The surface that the nanobody covered was mostly helical, mixing acidic and hydrophobic side chains, with a strand and a short loop along one side. It belonged to an RNase A-like domain-containing protein from Lachnospiraceae, of which this sequence may be a single domain. All structures and binding outcomes here are computational predictions, not experimental measurements.

Target sequence: MNFKEKKVIADRISVWYDEYVDRYFSDISRFGHLKNRHIDVDDKMLMRRITNEGLYFSSTFSGLSETMIVELCLCGLHEFKDEVTLYMADRDDHEDYKLFINTDRVIGKSYYKNPQLHNWDNGAVECMDFIIAIKHRLEDNGFYIATVYPVCGDFDNW

Starting nanobody: QVQLQESGGGLVQAGGSLRLSCAVSGSTLSIVPIGWYRQAPGKQREFVASIFRTGSTEYRDSVKGRFTISRDNAKNTVYLQMNSLKPEDTAVYYCNALAIKKTGRGKLYNYWGQGTQVTVSS

The two are predicted to dock like this:
């Protein structure tokens, strides 16, 4: 599908996108692993996930309410409407689409496997950014949120 | 650029009511959440209430049941109805808005009004 064909489909999606996003993602249960893996998770659990699941890093929001985190995600989805609607139009793209949001304030923390960037004896690294990872829904032209998590700058963009 | 204008502050007796208004200009599509904070002399600024794009609301525990936040999208204005006011509610009340704008990556911006004085006398 060429860009012009994707743009026609994306423009059609744009007609209903804002109302769809507000209705569909009004509840934290629509945010994939966010609530169970990335909100107010203690440090031992973050480290345990890296070890037991072989993760490169494990992060959690802290100091924000669930409602605030959901709202920040909605703000991001609305601001990136053009990019997300193009992603939704390209059904052949099987990759996750990731939105990156910089907040300029501490919103969470992370442990990282890479010892040059992190020393677990010194505690978690503070995070001021977060990612919204979205995927195509199999059933329709919609999308779902696979997960939302804090990150520490560009380190996780490798 | 987002601009916030508070109004509705003043002097009221304990047990009285006030309604604060926050008029928002400069953008409406990226402003969520909108809320109220307050600061008494010699104290840190503290959260009072927020209203979110979804219509959900949050309140500081000490104001639950007495304060109600609401939004009129047609007027692009947020209200704080303050009932059963106590001397402890005396403070400068600030309107706050959070917005995400993209210049590549998204960036969160934090906007504040100038504040409006609320004084509750015993």
């Amino acid at each position: 599908m060429n860009f012009k064909e994707k743009k026609v489909i994306a423009d059609r999606i744009s007609v209903w996108y804002d109302e769809y996003v507000d209705r569909y993602f009004s509840d934290i249960s629509r945010f994939g692993h966010l609530k169970n893996r990335h909100i107010d998770v203690d440090d031992k659990m973050l480290m345990r996930r890296i070890t037991n699941e072989g993760l490169y890093f494990s992060s959690t929001f802290s100091g924000l309410s669930e409602t605030m985190i959901v709202e920040l995600c909605l703000c991001g989805l609305h601001e990136f409407k053009d990019e997300v609607t193009l992603y939704m139009a390209d059904r052949d793209d099987h990759e996750d689409y990731k939105l990156f949001i910089n907040t300029d304030r501490v919103i969470g923390k992370s442990y990282y496997k890479n010892p040059q960037l992190h020393n677990w004896d010194n505690g978690a690294v503070e995070c001021m950014d977060f990612i919204i990872a979205i995927k195509h829904r199999l059933e329709d032209n919609g999308f779902y949120i696979a997960t939302v998590y804090p990150v520490c700058g560009d380190f996780d963009n490798w | 650029q987002v601009q916030l204008q508070e109004s509705g502050g003043g002097l009221v007796q304990a047990g009285g009511s006030l309604r604060l208004s926050c008029a928002v200009s400069g953008s409406t599509l990226s402003i969520v959440p909108i809320g109220w904070y307050r600061q008494a002399p010699g104290k840190q600024r503290e959260f009072v209430a927020s209203i979110f794009r979804t219509g959900s609301t949050e309140y500081r525990d000490s104001v639950k049941g007495r304060f109600t936040i609401s939004r009129d999208n047609a007027k692009n204005t947020v209200y704080l109805q303050m009932n059963s006011l106590k001397p402890e509610d005396t403070a400068v009340y600030y309107c706050n808005a959070l917005a995400i704008k993209k210049t590549g990556r998204g960036k969160l911006y934090n906007y504040w009004g100038q504040g409006t004085q609320v004084t509750v006398s015993s």

Residues are numbered sequentially along each chain, not by an antibody scheme. Every substitution was made in the binder, on the best design so far, and judged against that design.

Round 1 tested R105Q in CDR3, where the arginine lay against the target's F100 and formed a salt bridge with its D154. The score was about level, and R105 stayed. Glutamine kept the F100 contact without the salt bridge, suggesting that the charge pair contributed little.

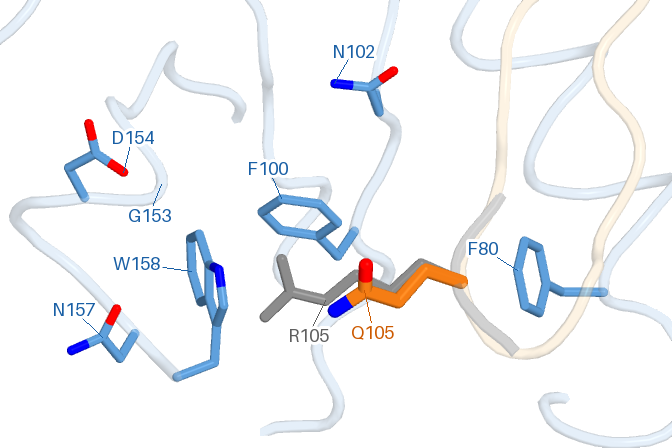
R105Q near the target's F100 and D154, with the old side chain gray, the new one orange and target residues blue. Each close-up shows one of several predicted models, with close polar atoms joined by dashes; some don't hold up in repeat predictions, and the text doesn't count them.

Round 2 tried G106D in CDR3. The glycine made backbone hydrogen bonds with F100 and N102 on the target's strand. The variant was a far poorer predicted binder and was dropped. The model could not place it reliably; such close backbone pairing probably left little room for a side chain, especially a charged one.

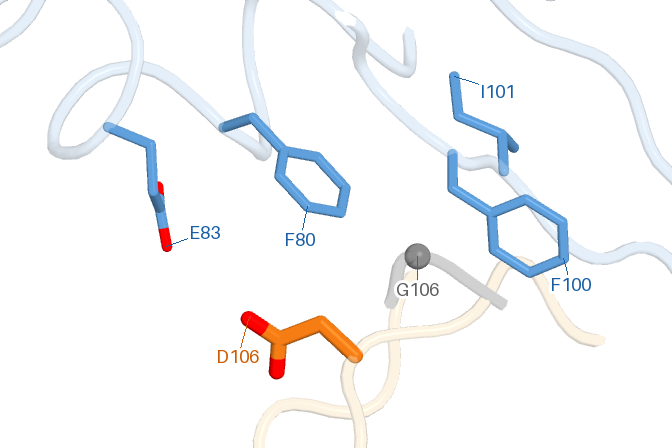
G106D with the target's F80, E83, F100 and I101.

In round 3, F52S replaced a CDR2 ring that rested on the target's helical T67, M68 and E71. Predicted binding was essentially unchanged, and F52 was retained. Serine reached only E71, and the binder's E58 lost its hydrogen bond to the target's S65. The ring's wider coverage appeared dispensable.

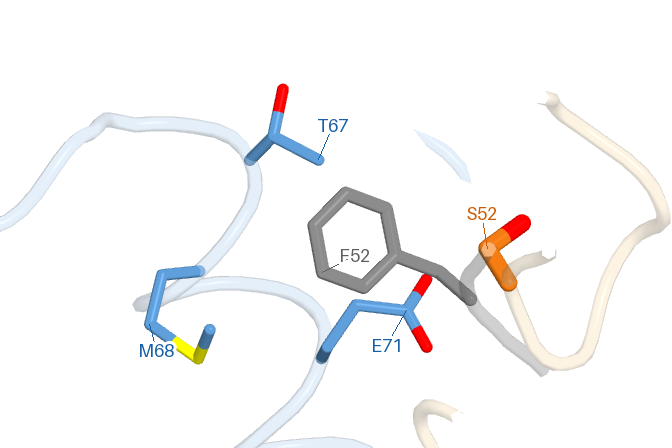
F52S beside the target's T67, M68 and E71.

Round 4 introduced S56P at a CDR2 serine that only grazed the target's T67. This was a better predicted binder and became the best design so far. Proline settled against T67, while the binder's V32 gained contact with the target's L72 and its T54 with E71, although R53 and K102 gave up some contacts. The ring may have helped by stiffening the loop.

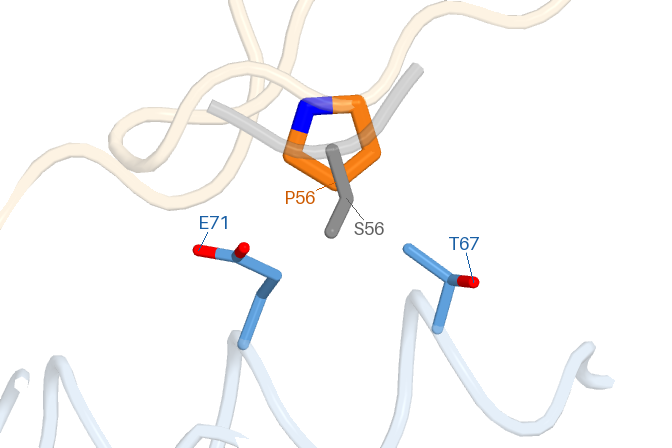
S56P next to the target's T67 and E71.

Round 5 made T54S in CDR2, where threonine both hydrogen-bonded to the target's E71 and pressed against it. The design was inferior by the score, so T54 remained. Serine still bonded to E71, now through a backbone hydrogen bond too, but lost the packing. Threonine's methyl group probably supplied a fit that extra polar contact could not replace.

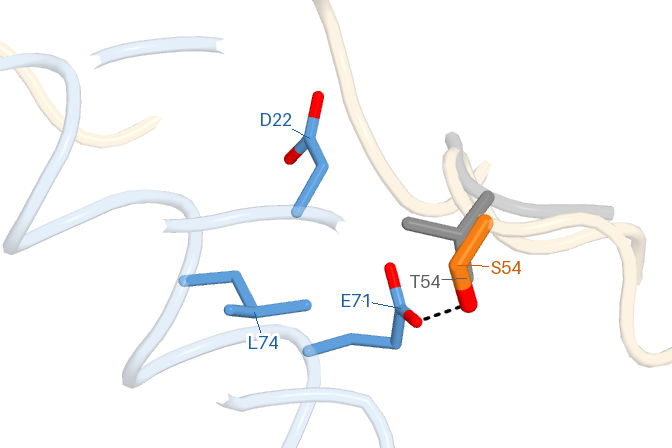
T54S with the target's D22, E71 and L74.

The substitution in round 6 was K107S, at a CDR3 lysine then only brushing the target's N102. A poorer predicted binder resulted and was set aside. Serine brushed N102 just as lightly, so the local contacts did not explain the drop. Lysine had paired with the target's D104 in the starting design, and its charge may still have mattered.

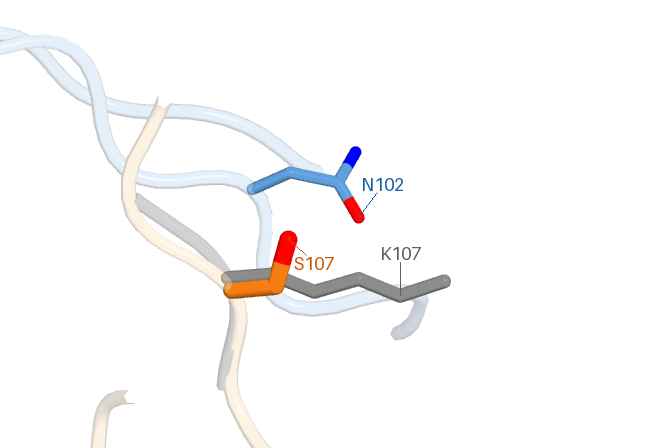
K107S near the target's N102.

Round 7 tested L98R in CDR3. The leucine had nestled against the target's M68 and the target's own R105. By the score the variant was inferior, and it was discarded. The new arginine lost that packing and sat close to the target's arginine, probably trading a hydrophobic contact for repulsion.

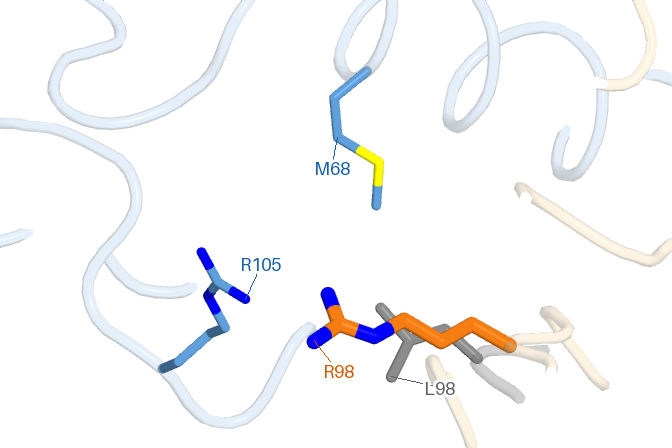
L98R with the target's M68 and R105.

Round 8 returned to the binder's position 105 with R105Y; the arginine there lay on the target's F100. The design was superior by the score and was carried forward. Tyrosine touched both F100 and N102. An uncharged ring plausibly suited this exposed aromatic part of the strand.

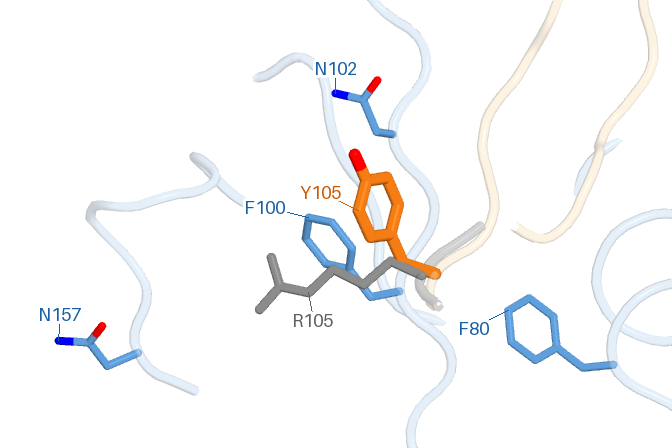
R105Y among the target's F80, F100, N102 and N157.

In round 9, L98Q replaced the leucine, now resting against the target's R105. It gave a poorer predicted binder, and L98 stayed. Glutamine made only glancing contact with the target's M68 and R105. Since a neutral polar residue also lost ground, the position seemed to need hydrophobic packing, beyond simply avoiding positive charge.

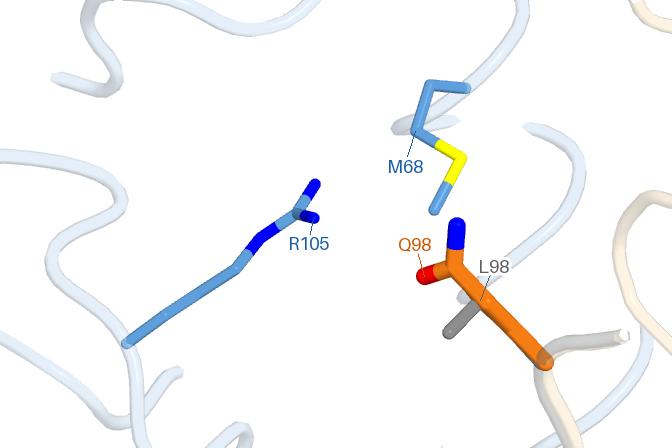
L98Q beside the target's M68 and R105.

Round 10 tried F52L, again removing the ring from the target's T67, M68 and E71. The result was inferior by the score and was not kept. Leucine touched only E71, and the bond from the binder's E58 to the target's S65 disappeared. Serine had shed the same contacts at no evident cost, so these losses did not account for the difference.

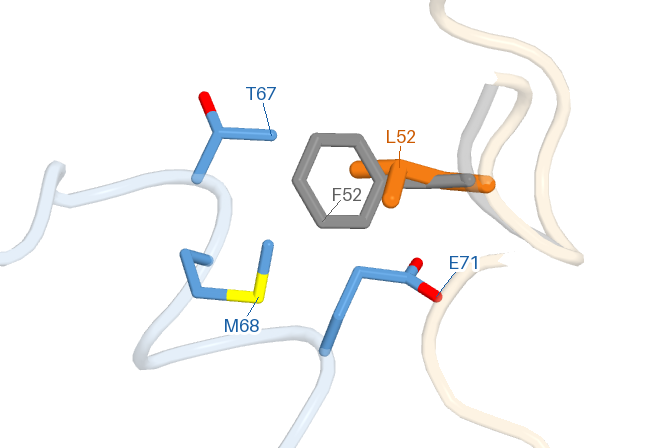
F52L with the target's T67, M68 and E71.

Round 11 made R53H in CDR2, where arginine formed a salt bridge with the target's D22 and a hydrogen bond with its H78. Predicted binding was far poorer, and R53 was retained. Histidine hydrogen-bonded to D22 and gained a backbone bond to E71, but the salt bridge and H78 bond were gone. The binder's V32 also came away from the target's E71, L72 and C75. A shorter, largely neutral side chain probably could not hold the same arrangement.

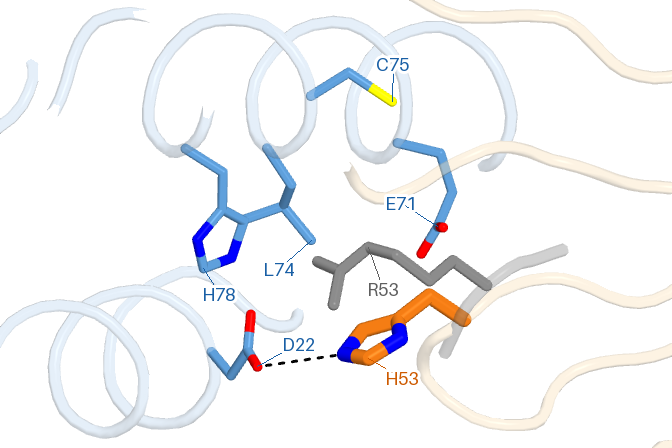
R53H near the target's D22, E71 and H78.

Round 12 introduced K102L in CDR3. The lysine ran along the target's E79, F80 and E83, with a backbone hydrogen bond to E79 and a salt bridge to E83. This variant was far inferior by the score and was dropped. No dependable bound structure emerged. Leucine offered a hydrocarbon surface but no charge, which likely mattered between two glutamates.

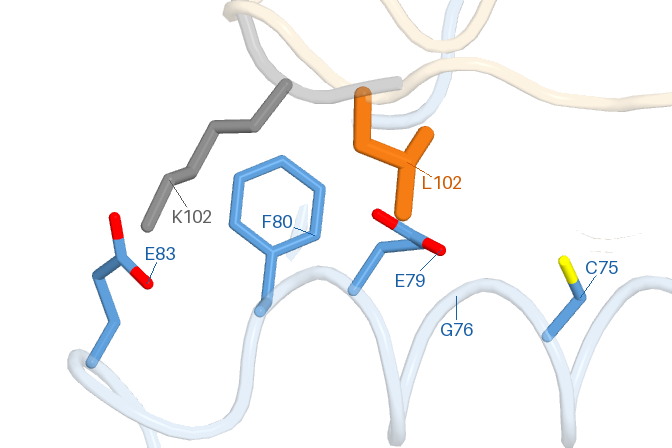
K102L with the target's E79, F80 and E83.

In round 13, Y105V replaced the tyrosine lying across the target's F100 and N102. The two designs were comparable predicted binders, so Y105 stayed. Valine touched F100 alone. Neither the ring nor the N102 contact therefore seemed necessary; hydrophobic character beside F100 better fitted all four residues seen here.

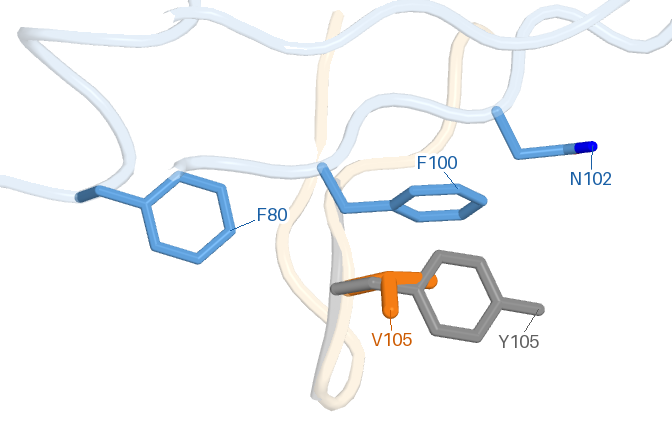
Y105V near the target's F80, F100 and N102.

Round 14 tested P56I at the proline resting on the target's T67. The score marked it as inferior, and proline was kept. Isoleucine also packed against T67, but the binder's T54 lost its packing on the target's E71, and E58 its bond to S65. This supported the idea that proline helped through loop shape more than through hydrophobic contact.

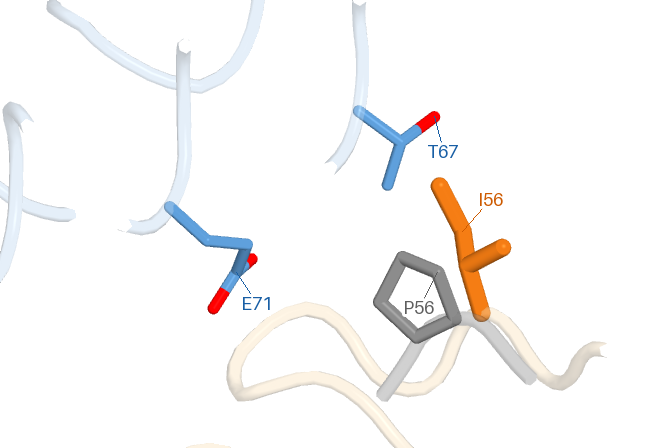
P56I beside the target's T67 and E71.

Round 15 tried N110Y in CDR3, where asparagine lay just within reach of the target's R105. The variant was a poorer predicted binder and went no further. Tyrosine did pack against that arginine, often a favorable pairing, so the contacts left the decline unexplained.

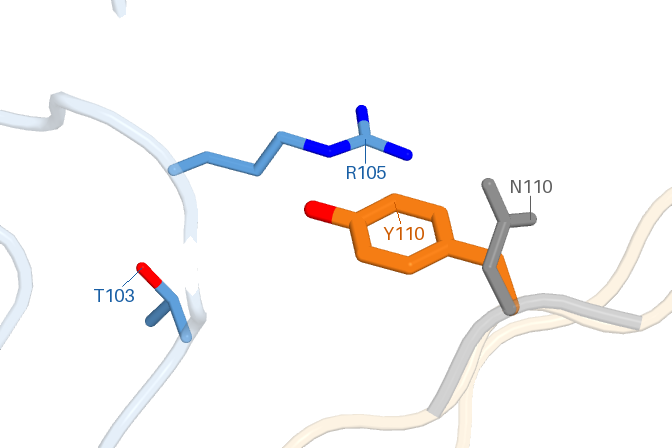
N110Y with the target's T103 and R105.

The substitution in round 16, P33K, removed a CDR1 proline that touched the target's M68. It yielded a better predicted binder, which became the best design so far. Lysine had no persistent target contact, but the binder's L29 now reached the target's D18 and H78, and its S30 reached E79. The benefit was probably indirect: losing proline may have let CDR1 shift, or the added charge may have suited the acidic surface.

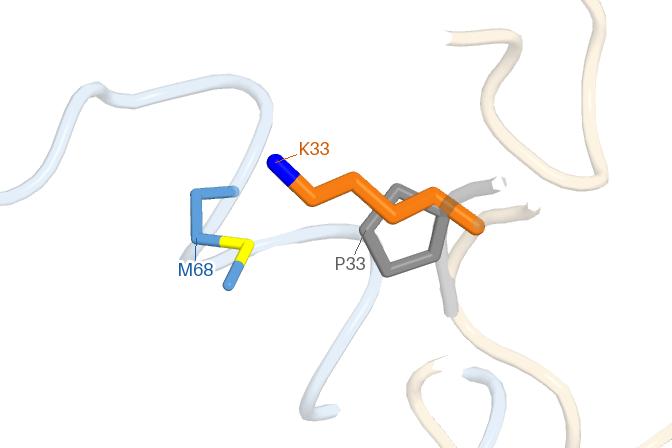
P33K near the target's M68.

Round 17 made V32A in CDR1, where valine sat against the target's E71, L72 and C75. The score hardly moved, and V32 was retained. Alanine touched only E71 and the binder's S30 stopped packing on the target's E79, while its K107 gained a hydrogen bond to N102. Valine's extra bulk apparently counted for little.

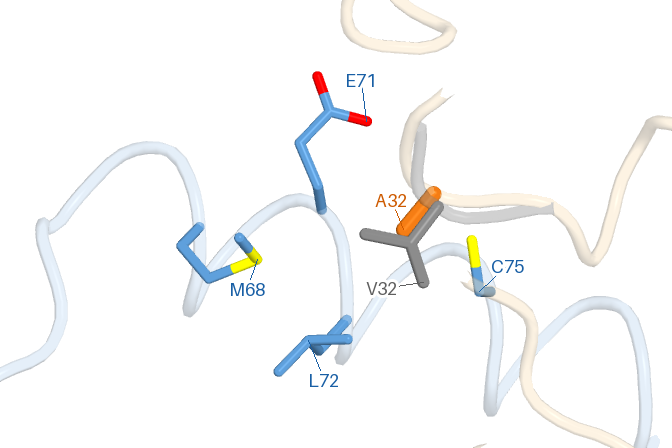
V32A with the target's M68, E71, L72 and C75.

The best design overall came from round 16 and carried P33K, S56P and R105Y. It was a far better predicted binder than the start, with a confidently modelled interface.

Final nanobody: QVQLQESGGGLVQAGGSLRLSCAVSGSTLSIVKIGWYRQAPGKQREFVASIFRTGPTEYRDSVKGRFTISRDNAKNTVYLQMNSLKPEDTAVYYCNALAIKKTGYGKLYNYWGQGTQVTVSS

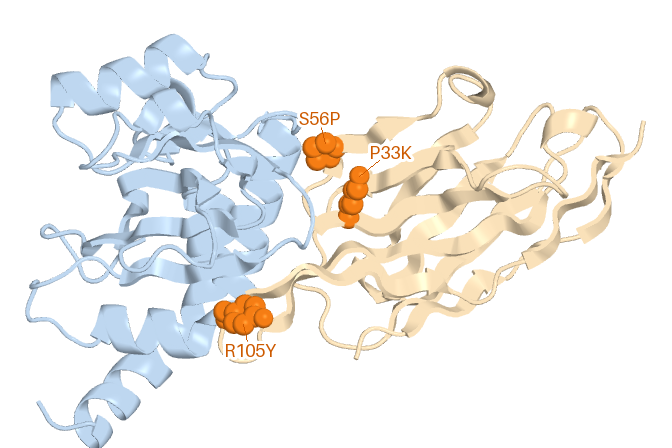
The whole final complex, with the target pale blue, the binder pale orange and side chains that differ from the start as orange spheres.

The predictions favored a binder that met this target's acidic helices with long, positive side chains: R53 against the target's D22 and H78, and K102 against its E79, F80 and E83. Along the target's strand they favored G106, pairing its backbone with F100 and N102, flanked by a hydrophobic residue such as tyrosine or valine at binder position 105 and lysine at 107. The binder's I100 and L108 covered the patch around the target's L72, but were never varied.

Around the target's T67, M68 and E71, the model preferred the binder's T54, a loop-shaping P56 and a hydrophobic L98. It favored lysine over proline at binder position 33, and tolerated alanine at 32 and serine, though not leucine, at 52. The largest predicted penalties came from replacing the binder's R53 or K102 with a largely uncharged residue, or G106 with aspartate. The predictions also argued against polar or positive residues at binder position 98, and against tyrosine at 110 despite its added contact.